Designing a nanobody against an antitoxin's toxin-binding domain

Here is the chemical problem. The surface we want to cover is mostly helical, and it mixes two characters. Leucines, a phenylalanine, isoleucines and alanines form greasy patches that reward close, water-excluding contact. Around them sit serines, asparagines, arginines and acids, which lose contact with water when covered and want a polar or charged partner in return. A binder has to satisfy both at once.

The target is an antitoxin Xre/MbcA/ParS-like toxin-binding domain-containing protein from an Omnitrophica bacterium. The binder is a nanobody, a single antibody domain that reaches out with three loops, CDR1, CDR2 and CDR3. Structures and binding effects here are all computed estimates, and only experiments could confirm them. Both chains are numbered sequentially from their first residue.

Target sequence: MTLETGLTIKEKSEKALEKNLSPEEIKDFKTALSGNSSPEESEKLRKGLETLFANLKPSEALEWIETMAPGAGDSLSPRLKILEGMNNDEIIANLRRGSAH

Starting nanobody: DVQLVESGGGSVQAGGSLRLSCAASGKDFFPIGMGWFRQAPGKEREGVAAGFSANGNKYYADSVKGRFTVSLDNAENTVYLQMNSLKPEDTALYYCAAGVIDFSSGRGIKLYDYWGQGTQVTVSS

Co-folded model of the target and the binder:
């Protein structure tokens, strides 16, 4: 349930980033999401991911990330739906089934 | 790659306490959530407790609610399980597990589950 009716996932995610990060940090995070891995980009990714997952439901955060980094799309979408609907027994049951590749 | 290393298992009398730790190590990853599973001899592996790293939400199996507490240290990528009021029925091999965003491949981000090797907990009458 959201506190603000009509906000898209993009609007909610951007608002969370703007509330917690500087414009430069947000630009760095978005650039790192779409780029190749490097030590400098890894830290920018961690900071942005921590901000998203601290302020949104995991499913919302993953959906926004998929929009920003579409090359990861096929493995994230099914997990987004499962995570959003899970209670602790369902989360644990999914981990127990060994869904790691 | 990410490795999970559990510690803190051991033997204790019924009513006692133990604290398990599991540290996730590796390069270029973000743990979305971490948790604990257990498997007793002749039984299926079952979930015990889990938590999401950034938002702090926590989940427990009904059989351990009120006795076990999961906590996460995001700075150290470490999950803990405080086990109080232990019963012989809690005897099992306890596994740490983590759901992780992995960005080490250079081909974008991927979601993986990782598992530790397990730490034995034995509760005697």
């Amino acid at each position: 349930m959201t506190l603000e009716t009509g906000l898209t996932i993009k609007e909610k995610s951007e608002k969370a980033l703007e509330k917690n990060l500087s414009p430069e940090e947000i630009k760095d995070f978005k650039t790192a999401l779409s780029g190749n891995s490097s030590p400098e980009e890894s830290e920018k990714l961690r900071k942005g991911l921590e901000t998203l997952f601290a302020n949104l439901k995991p499913s919302e955060a993953l959906e926004w990330i998929e929009t920003m980094a579409p090359g990861a799309g096929d493995s994230l979408s099914p997990r987004l739906k499962i995570l959003e609907g899970m209670n602790n027994d369902e989360i644990i049951a999914n981990l127990r089934r060994g869904s790691a590749h | 790659d990410v490795q999970l290393v559990e510690s803190g298992g051991g033997s204790v009398q019924a009513g006692g306490s133990l604290r398990l730790s599991c540290a996730a190590s590796g390069k270029d990853f973000f743990p979305i959530g971490m948790g604990w599973f257990r498997q007793a001899p002749g039984k299926e592996r079952e979930g015990v407790a889990a938590g999401f790293s950034a938002n702090g939400n926590k989940y427990y199996a009904d059989s351990v609610k009120g006795r076990f507490t999961v906590s996460l240290d995001n700075a150290e990528n470490t999950v803990y399980l405080q086990m109080n009021s232990l019963k012989p029925e809690d005897t099992a091999l306890y596994y740490c597990a983590a759901g992780v965003i992995d960005f080490s491949s250079g081909r974008g981000i991927k979601l993986y589950d990782y598992w530790g090797q397990g730490t034995q907990v034995t509760v005697s009458s």

In the starting model, CDR1 places binder Phe30 against target Leu49, Glu50 and Phe53. CDR3 lays binder Phe103 over target Ser42, Leu45 and Leu49, while binder Asp113 forms a salt bridge with target Arg79. CDR2 adds binder Ala54 beside target Phe53 and binder Tyr59 near target Asn87, Asn88 and Ile91. This is the first current lead, and each variant is compared with the lead of its moment.

1. We begin with Asp28Asn + Ala54Gly + Val100Ile. In CDR1, binder Asp28 hydrogen-bonds to target Ser42. In CDR2, binder Ala54 rests on target Phe53 and Ala54. Val100, in CDR3, has no steady target contact. Predicted binding is sharply reduced, and the current lead stays. The model cannot place this variant reliably, so there are no new contacts to read. Glycine does remove the small greasy methyl that faced target Phe53, which may contribute, but three substitutions moved together and none can be singled out.

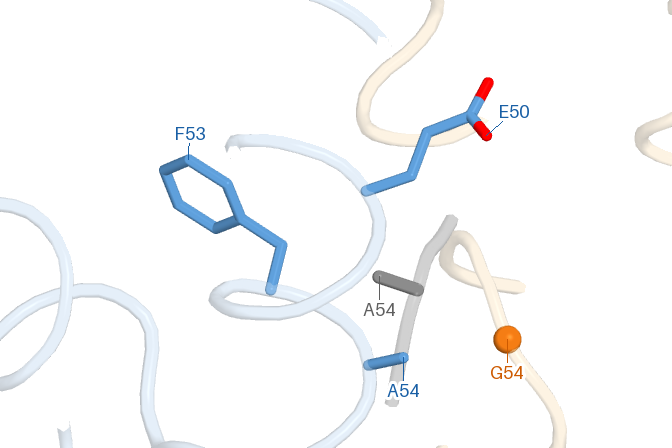
Binder Ala54Gly near target Glu50, Phe53 and Ala54, with the old side chain in gray, the new one in orange and target residues in blue. Throughout, dashed lines are the polar contacts of just the one model drawn; the discussion ignores those that don't recur across predictions.

2. Now Asn55Leu + Ser104Leu + Asp113Ser. Binder Asn55 only grazes target Phe53, Ala54, Leu56 and Pro58, and binder Ser104 touches nothing steadily. Binder Asp113 does more: a salt bridge with target Arg79 and a hydrogen bond to target Ser99. The variant is a much poorer predicted binder, so we keep the current lead. Again no trustworthy placement emerges. Serine is polar but uncharged, so it cannot replace the salt bridge; that is a plausible part of the loss, not a proven one.

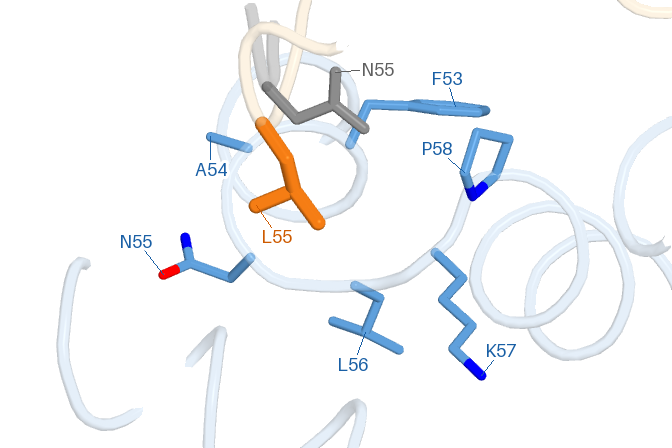
Binder Asn55Leu, with the variant laid onto the earlier design's pose, near target Phe53, Ala54, Asn55, Leu56, Lys57 and Pro58.

3. The next pair is Phe30Trp + Tyr59Ile. Binder Phe30 covers target Leu49, Glu50 and Phe53 from CDR1, while binder Tyr59 lies against target Asn87, Asn88 and Ile91 at the edge of CDR2. Together these substitutions are expected to hurt badly, and neither is carried forward. The new side chains have no dependable position. Isoleucine is greasy but lacks tyrosine's ring and hydroxyl, perhaps a poor trade beside two asparagines. The larger tryptophan could equally be at fault.

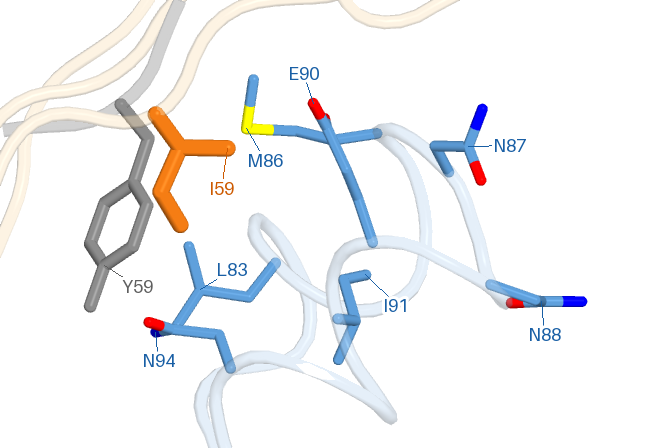
Binder Tyr59Ile near target Leu83, Met86, Asn87, Asn88, Glu90, Ile91 and Asn94.

4. In CDR3 we try Phe103Ser + Ser104Leu. Binder Phe103 sits on target Ser42, Leu45 and Leu49, and its backbone hydrogen-bonds to target Ser37. Its neighbor Ser104 has no steady contact. Predicted binding falls steeply, and the current lead remains. With the pose uncertain, we can only infer: serine is too small and polar to replace the phenylalanine's cover over the leucines. But Ser104Leu also appeared in the second variant, which failed too, so it remains a suspect.

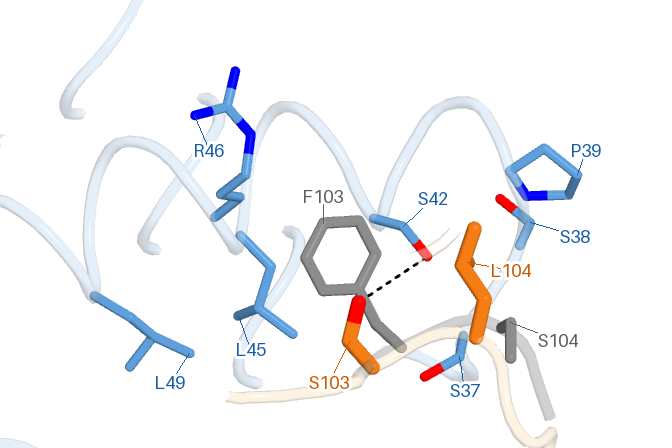
Binder Phe103Ser + Ser104Leu near target Ser37, Ser38, Pro39, Ser42, Leu45, Arg46 and Leu49.

5. The same position returns in Ala54Val + Phe103Trp. Binder Ala54 touches target Phe53 and Ala54; binder Phe103 has the contacts just described. This time predicted binding is improved, and both substitutions enter the current lead. Trp103 now hydrogen-bonds to target Ser42 and covers Ser42, Leu45, Arg46 and Leu49, while the backbone bond to Ser37 disappears. Val54 keeps only target Phe53, and binder Leu111 gains target Leu62. A likely reason is tryptophan's wide aromatic surface, which also carries a polar group, although Ala54Val came along with it.

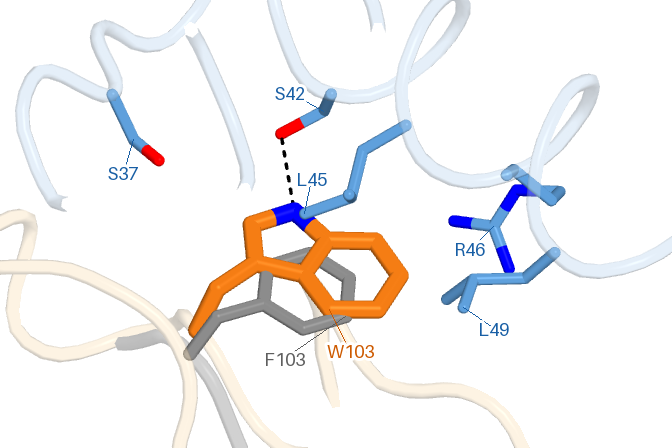
Binder Phe103Trp near target Ser37, Ser42, Leu45, Arg46 and Leu49.

6. On this new lead we place Gly33Lys + Gly51Asn + Asp113Asn. Binder Gly33 lightly meets target Leu83, and binder Gly51 meets nothing steadily. In this pose binder Asp113 leans on target Leu80, without the earlier salt bridge. The result is a far poorer predicted binder, and the lead is unchanged. No reliable contacts can be described. Lysine would bring a positive charge close to a greasy leucine, which may be costly, but the set does not isolate it.

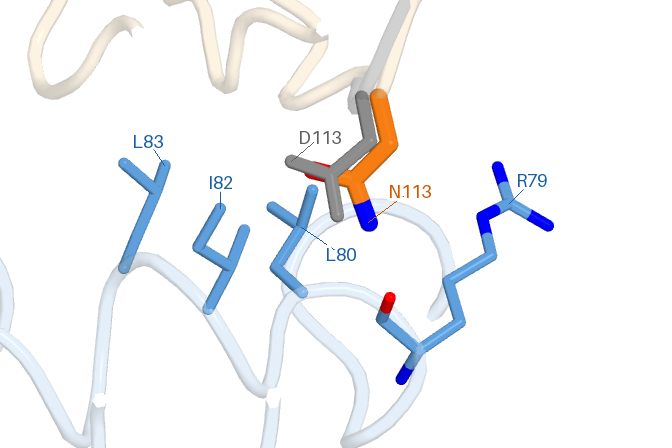
Binder Asp113Asn, with the variant laid onto the earlier design's pose, near target Arg79, Leu80, Ile82 and Leu83.

7. Back to a familiar pair of positions, with Phe30Ser + Tyr59Gln. Binder Phe30 still covers target Leu49, Glu50 and Phe53, and binder Tyr59 lies on target Asn88 and Ile91. Predicted binding drops heavily, so both original residues stay. The model gives no firm pose. Both substitutions remove an aromatic ring, and the lost greasy cover is the simplest inference, though how much each position contributes is unknown.

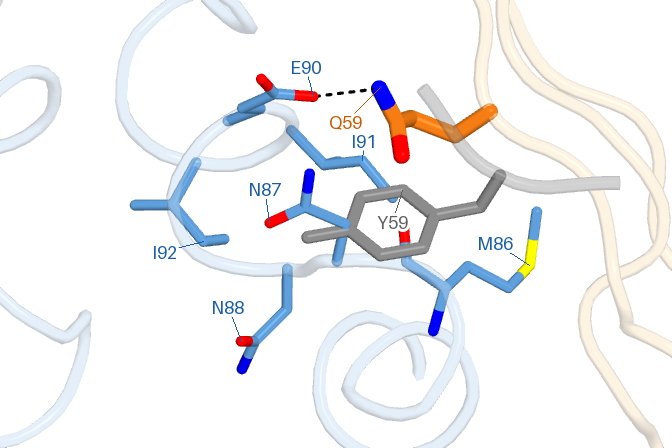
Binder Tyr59Gln near target Met86, Asn87, Asn88, Glu90, Ile91 and Ile92.

8. A quieter-looking variant is Asn57His + Val100Leu. Binder Asn57, in CDR2, has no steady target contact, and binder Val100 makes only a light one with target Leu83. Even so, it is expected to hurt severely, and the current lead holds. The old contacts do not explain a loss this large, and there is no secure new pose to consult. We should leave the cause open.

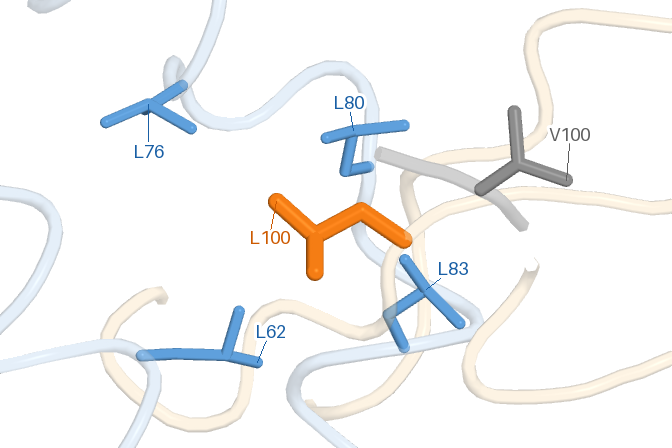
Binder Val100Leu, with the variant laid onto the earlier design's pose, near target Leu62, Leu76, Leu80 and Leu83.

9. Next comes Phe29Asp + Tyr59Met. The backbone of binder Phe29 hydrogen-bonds to target Arg46, while its ring has no listed target contact. Binder Tyr59 again rests on target Asn88 and Ile91. The outcome is a large predicted loss, and nothing is carried forward. Placement is uncertain once more. Swapping a greasy phenylalanine for a charged aspartate may disturb the CDR1 loop itself, but Tyr59Met changes at the same time.

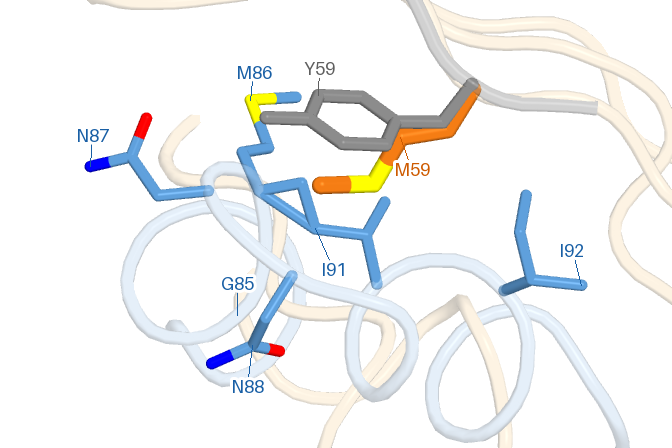
Binder Tyr59Met, with the variant laid onto the earlier design's pose, near target Gly85, Met86, Asn87, Asn88, Ile91 and Ile92.

10. Consider Asn57Gly + Tyr112Glu. Binder Asn57 has no steady contact, and binder Tyr112, in CDR3, only brushes target Leu80. Predicted binding is essentially unchanged, so the current lead stays as it is. The pose shifts, and neither Gly57 nor Glu112 makes a steady contact with the target. That fits the starting point: these side chains contributed little at the interface, so replacing them costs little.

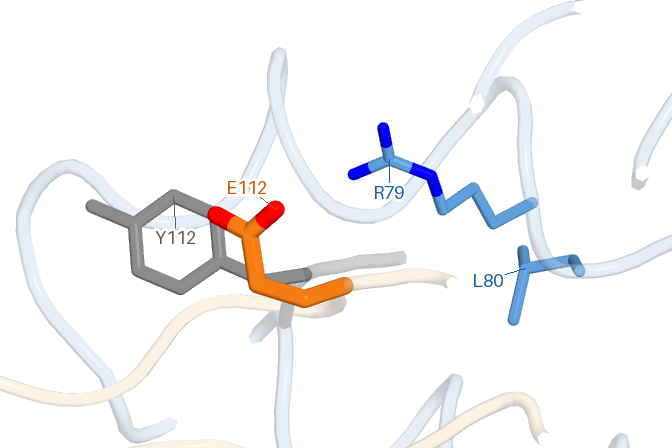
Binder Tyr112Glu near target Arg79 and Leu80.

11. Position 112 appears again in Gly108Ser + Tyr112Pro. Binder Gly108 lies lightly beside target Gly35, and binder Tyr112 has its slight touch on target Leu80. Here the prediction is much worse, and the lead is kept. We have no dependable new contacts. Since glutamate at 112 was tolerated in the previous variant, proline's rigid backbone is a reasonable suspect, but Gly108Ser could also be responsible.

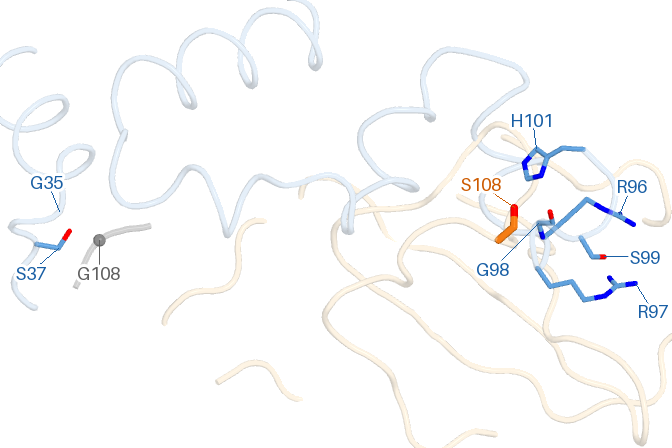
Binder Gly108Ser, with the variant laid onto the earlier design's pose, near target Gly35, Ser37, Arg96, Arg97, Gly98, Ser99 and His101.

12. The glycine is tested with another partner in Ala50Val + Gly108Asp. Binder Ala50, in CDR2, is lightly in touch with target Leu95, and binder Gly108 with target Gly35. Predicted binding is strongly reduced, and neither substitution is kept. The model cannot settle the complex. Glycine allows backbone shapes that other residues resist, which could explain trouble at 108 with both serine and aspartate. Each time, however, a second substitution was present.

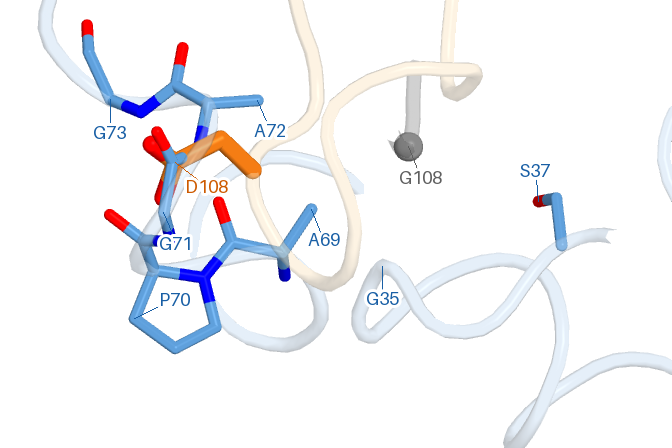
Binder Gly108Asp, with the variant laid onto the earlier design's pose, near target Gly35, Ser37, Ala69, Pro70, Gly71, Ala72 and Gly73.

13. With Gly51Ala + Leu111Val we trim a greasy side chain. Binder Gly51 has no steady contact; binder Leu111 nestles against target Leu62, Leu76 and Leu80. The variant is neither a better nor a poorer predicted binder, and the current lead continues without it. The pose moves. Val111 gives up those leucine contacts but gains a backbone-to-backbone hydrogen bond with target Ala72. Binder Ile101 gains target Leu62 and Lys110 gains Ala72, while Tyr59 loses Asn88 and Ile109 loses Leu33. Gains and losses seem to balance.

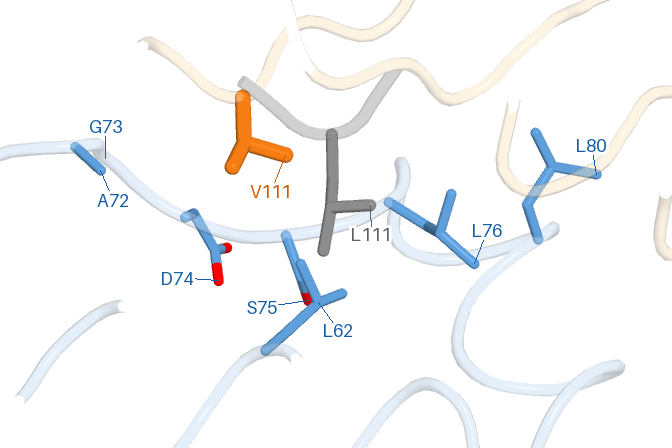
Binder Leu111Val near target Leu62, Ala72, Gly73, Asp74, Ser75, Leu76 and Leu80.

14. Three substitutions arrive together: Asp28Ser + Val54Ala + Tyr114Ala. Binder Asp28 hydrogen-bonds to target Ser42, Val54 sits on target Phe53, and Tyr114 has no steady contact. Predicted binding is improved, and all three join the current lead. Ser28 keeps the bond to Ser42 and adds target Pro39. Ala54 now meets target Glu50, Phe53 and Ala54. The shifted pose also loses Tyr59's contact with Asn88 and Leu111's with Leu62 and Leu80. Perhaps the small, neutral serine suits this spot, but the gain belongs to the set.

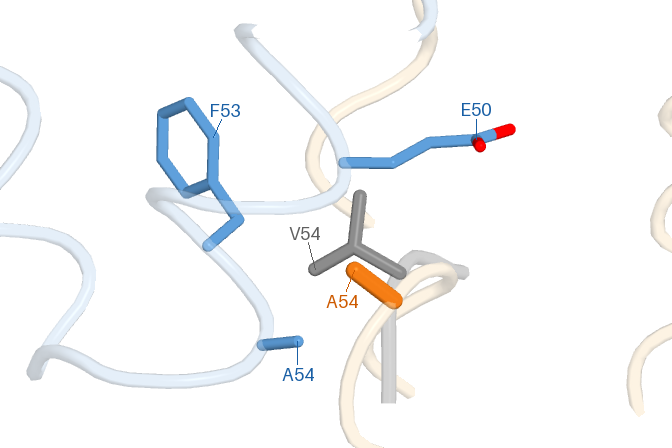
Binder Val54Ala, with the old binder laid onto the new pose, near target Glu50, Phe53 and Ala54.

15. Against that lead we set Phe30Arg + Asp113Arg. Binder Phe30 covers target Leu49, Glu50 and Phe53. Binder Asp113 once more has its salt bridge with target Arg79, plus a hydrogen bond to target Ser77. This is a drastically poorer predicted binder, and the lead survives intact. No new pose can be trusted. At 113, the likely problem is charge: arginine would face target Arg79 with repulsion where aspartate offered attraction. Phe30Arg may add its own cost.

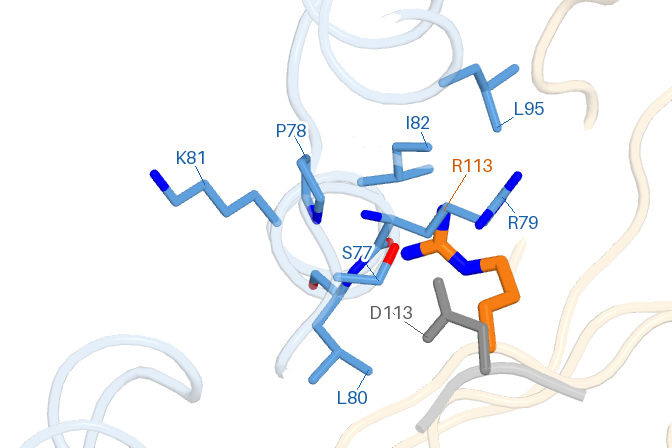
Binder Asp113Arg, with the variant laid onto the earlier design's pose, near target Ser77, Pro78, Arg79, Leu80, Lys81, Ile82 and Leu95.

16. CDR3 takes three substitutions at once in Gly106Ser + Ile109Leu + Asp113Gly. Binder Gly106 passes close to target Asn36, Ser37, Ser38 and Pro39 with only light contact. Binder Ile109 fills in against target Leu33, Ala69 and Ala72, and Asp113 holds target Ser77 and Arg79. Expect serious harm, says the prediction, and all three are dropped. There is no reliable interface to inspect. Glycine has no side chain with which to keep the salt bridge, a likely but unisolated factor.

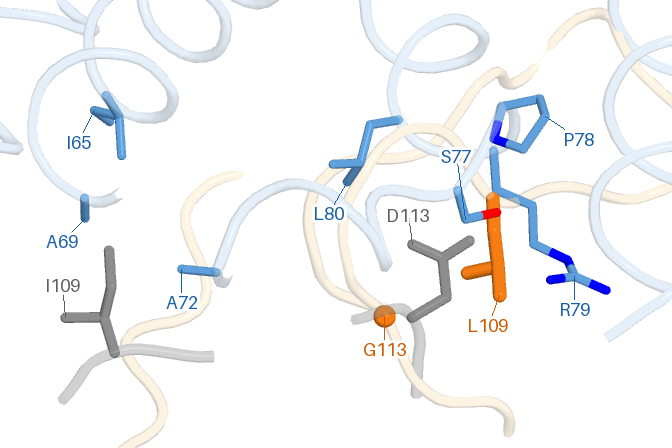
Binder Ile109Leu + Asp113Gly, with the variant laid onto the earlier design's pose, near target Ile65, Ala69, Ala72, Ser77, Pro78, Arg79 and Leu80.

17. Now two larger side chains, Gly33Met + Ile101Tyr. Binder Gly33 has no steady contact, and binder Ile101 sits on target Leu49 and Phe53. The pair is a better predicted binder and becomes the current lead. Met33 reaches target Leu80 and Leu83, and Tyr101 spans target Leu49, Phe53, Leu62 and Ile65. Leu111 gains Gly73, while Ile32 loses Leu62 and Ile109 loses Ala69 and Ala72. The added greasy and aromatic surface probably outweighs those losses, but the two substitutions share the credit.

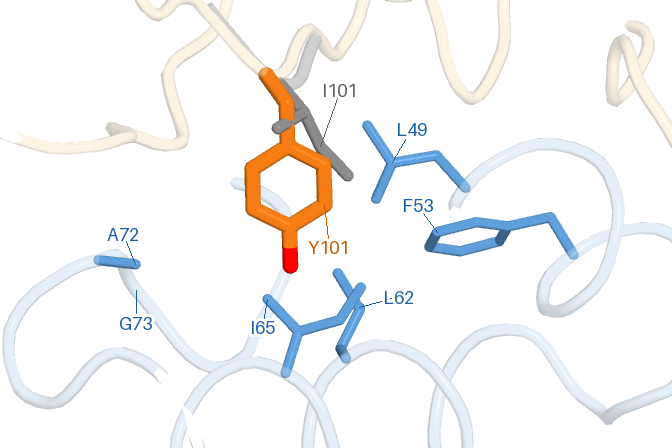
Binder Ile101Tyr near target Leu49, Phe53, Leu62, Ile65, Ala72 and Gly73.

18. Finally for CDR2 and CDR3 together, Ala54Leu + Gly106Thr. Binder Ala54 lies against target Glu50, Phe53 and Ala54, and binder Gly106 runs lightly past target Asn36 to Pro39. Predicted binding is greatly reduced, and the lead is retained. The complex has no settled pose. Leucine may simply be too bulky where alanine fits closely, though Gly106Thr adds bulk as well.

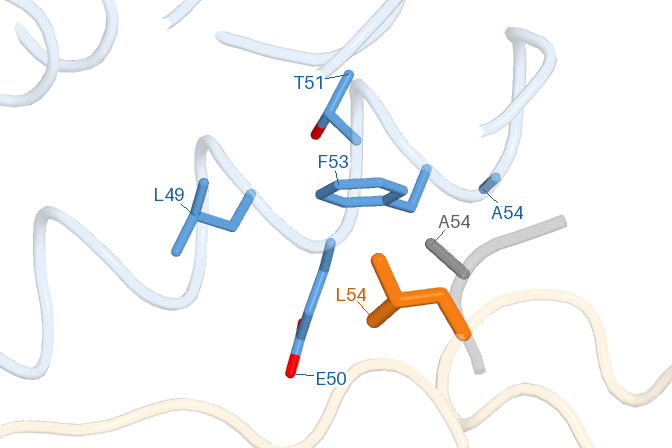
Binder Ala54Leu near target Leu49, Glu50, Thr51, Phe53 and Ala54.

The overall best is therefore the lead set by Gly33Met + Ile101Tyr. Relative to the start it carries Asp28Ser, Gly33Met, Ile101Tyr, Phe103Trp and Tyr114Ala, with position 54 back to alanine. It is a far better predicted binder than the starting design, and its modelled interface is confident.

Overall best design: DVQLVESGGGSVQAGGSLRLSCAASGKSFFPIMMGWFRQAPGKEREGVAAGFSANGNKYYADSVKGRFTVSLDNAENTVYLQMNSLKPEDTALYYCAAGVYDWSSGRGIKLYDAWGQGTQVTVSS

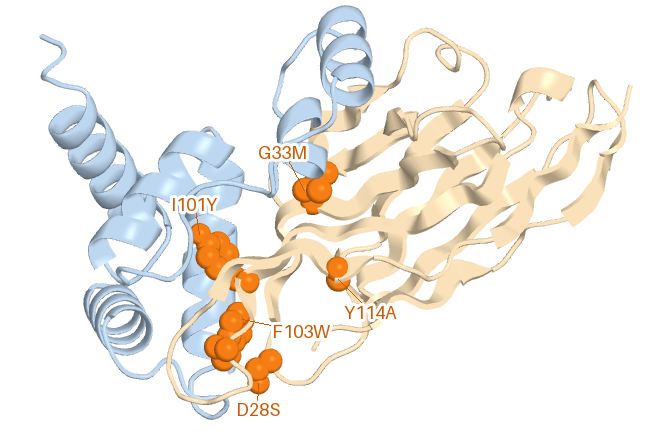
The whole final complex, with the target in pale blue, the binder in pale orange and the side chains that differ from the start as orange spheres.

So what does this target want from a binder? The predictions favor broad aromatic and greasy cover over its helices. Binder Trp103 anchors the patch around target Ser42, Leu45, Arg46 and Leu49, where a large aromatic that can also hydrogen-bond looks best. Tyr101 and Phe30 cover target Leu49 and Phe53, and Met33 reaches Leu80 and Leu83. Phe30 is worth keeping, since tryptophan, serine and arginine there all came with large losses. Tyr59 deserves the same caution after isoleucine, glutamine and methionine. In both cases a partner substitution was always present.

Small residues matter too. At position 54, alanine belongs to the best design, valine was part of one improvement, and glycine and leucine appeared only in failures. Serine at 28 keeps the polar link to target Ser42. Glycines 106 and 108 are best left alone, since every substitution tried there came in a failed set.

Charge needs care near target Arg79. Keep Asp113: serine, asparagine, arginine and glycine all accompanied large losses, even though its salt bridge comes and goes between models and is absent from the final one. Avoid a positive charge there. Two like-charge pairs remain in the final model, binder Arg45 near target Arg79 and binder Asp62 near target Asp89, and neither was tested. Positions 57 and 112 tolerate some change, as glycine and glutamate showed together, but a light contact is no guarantee of freedom.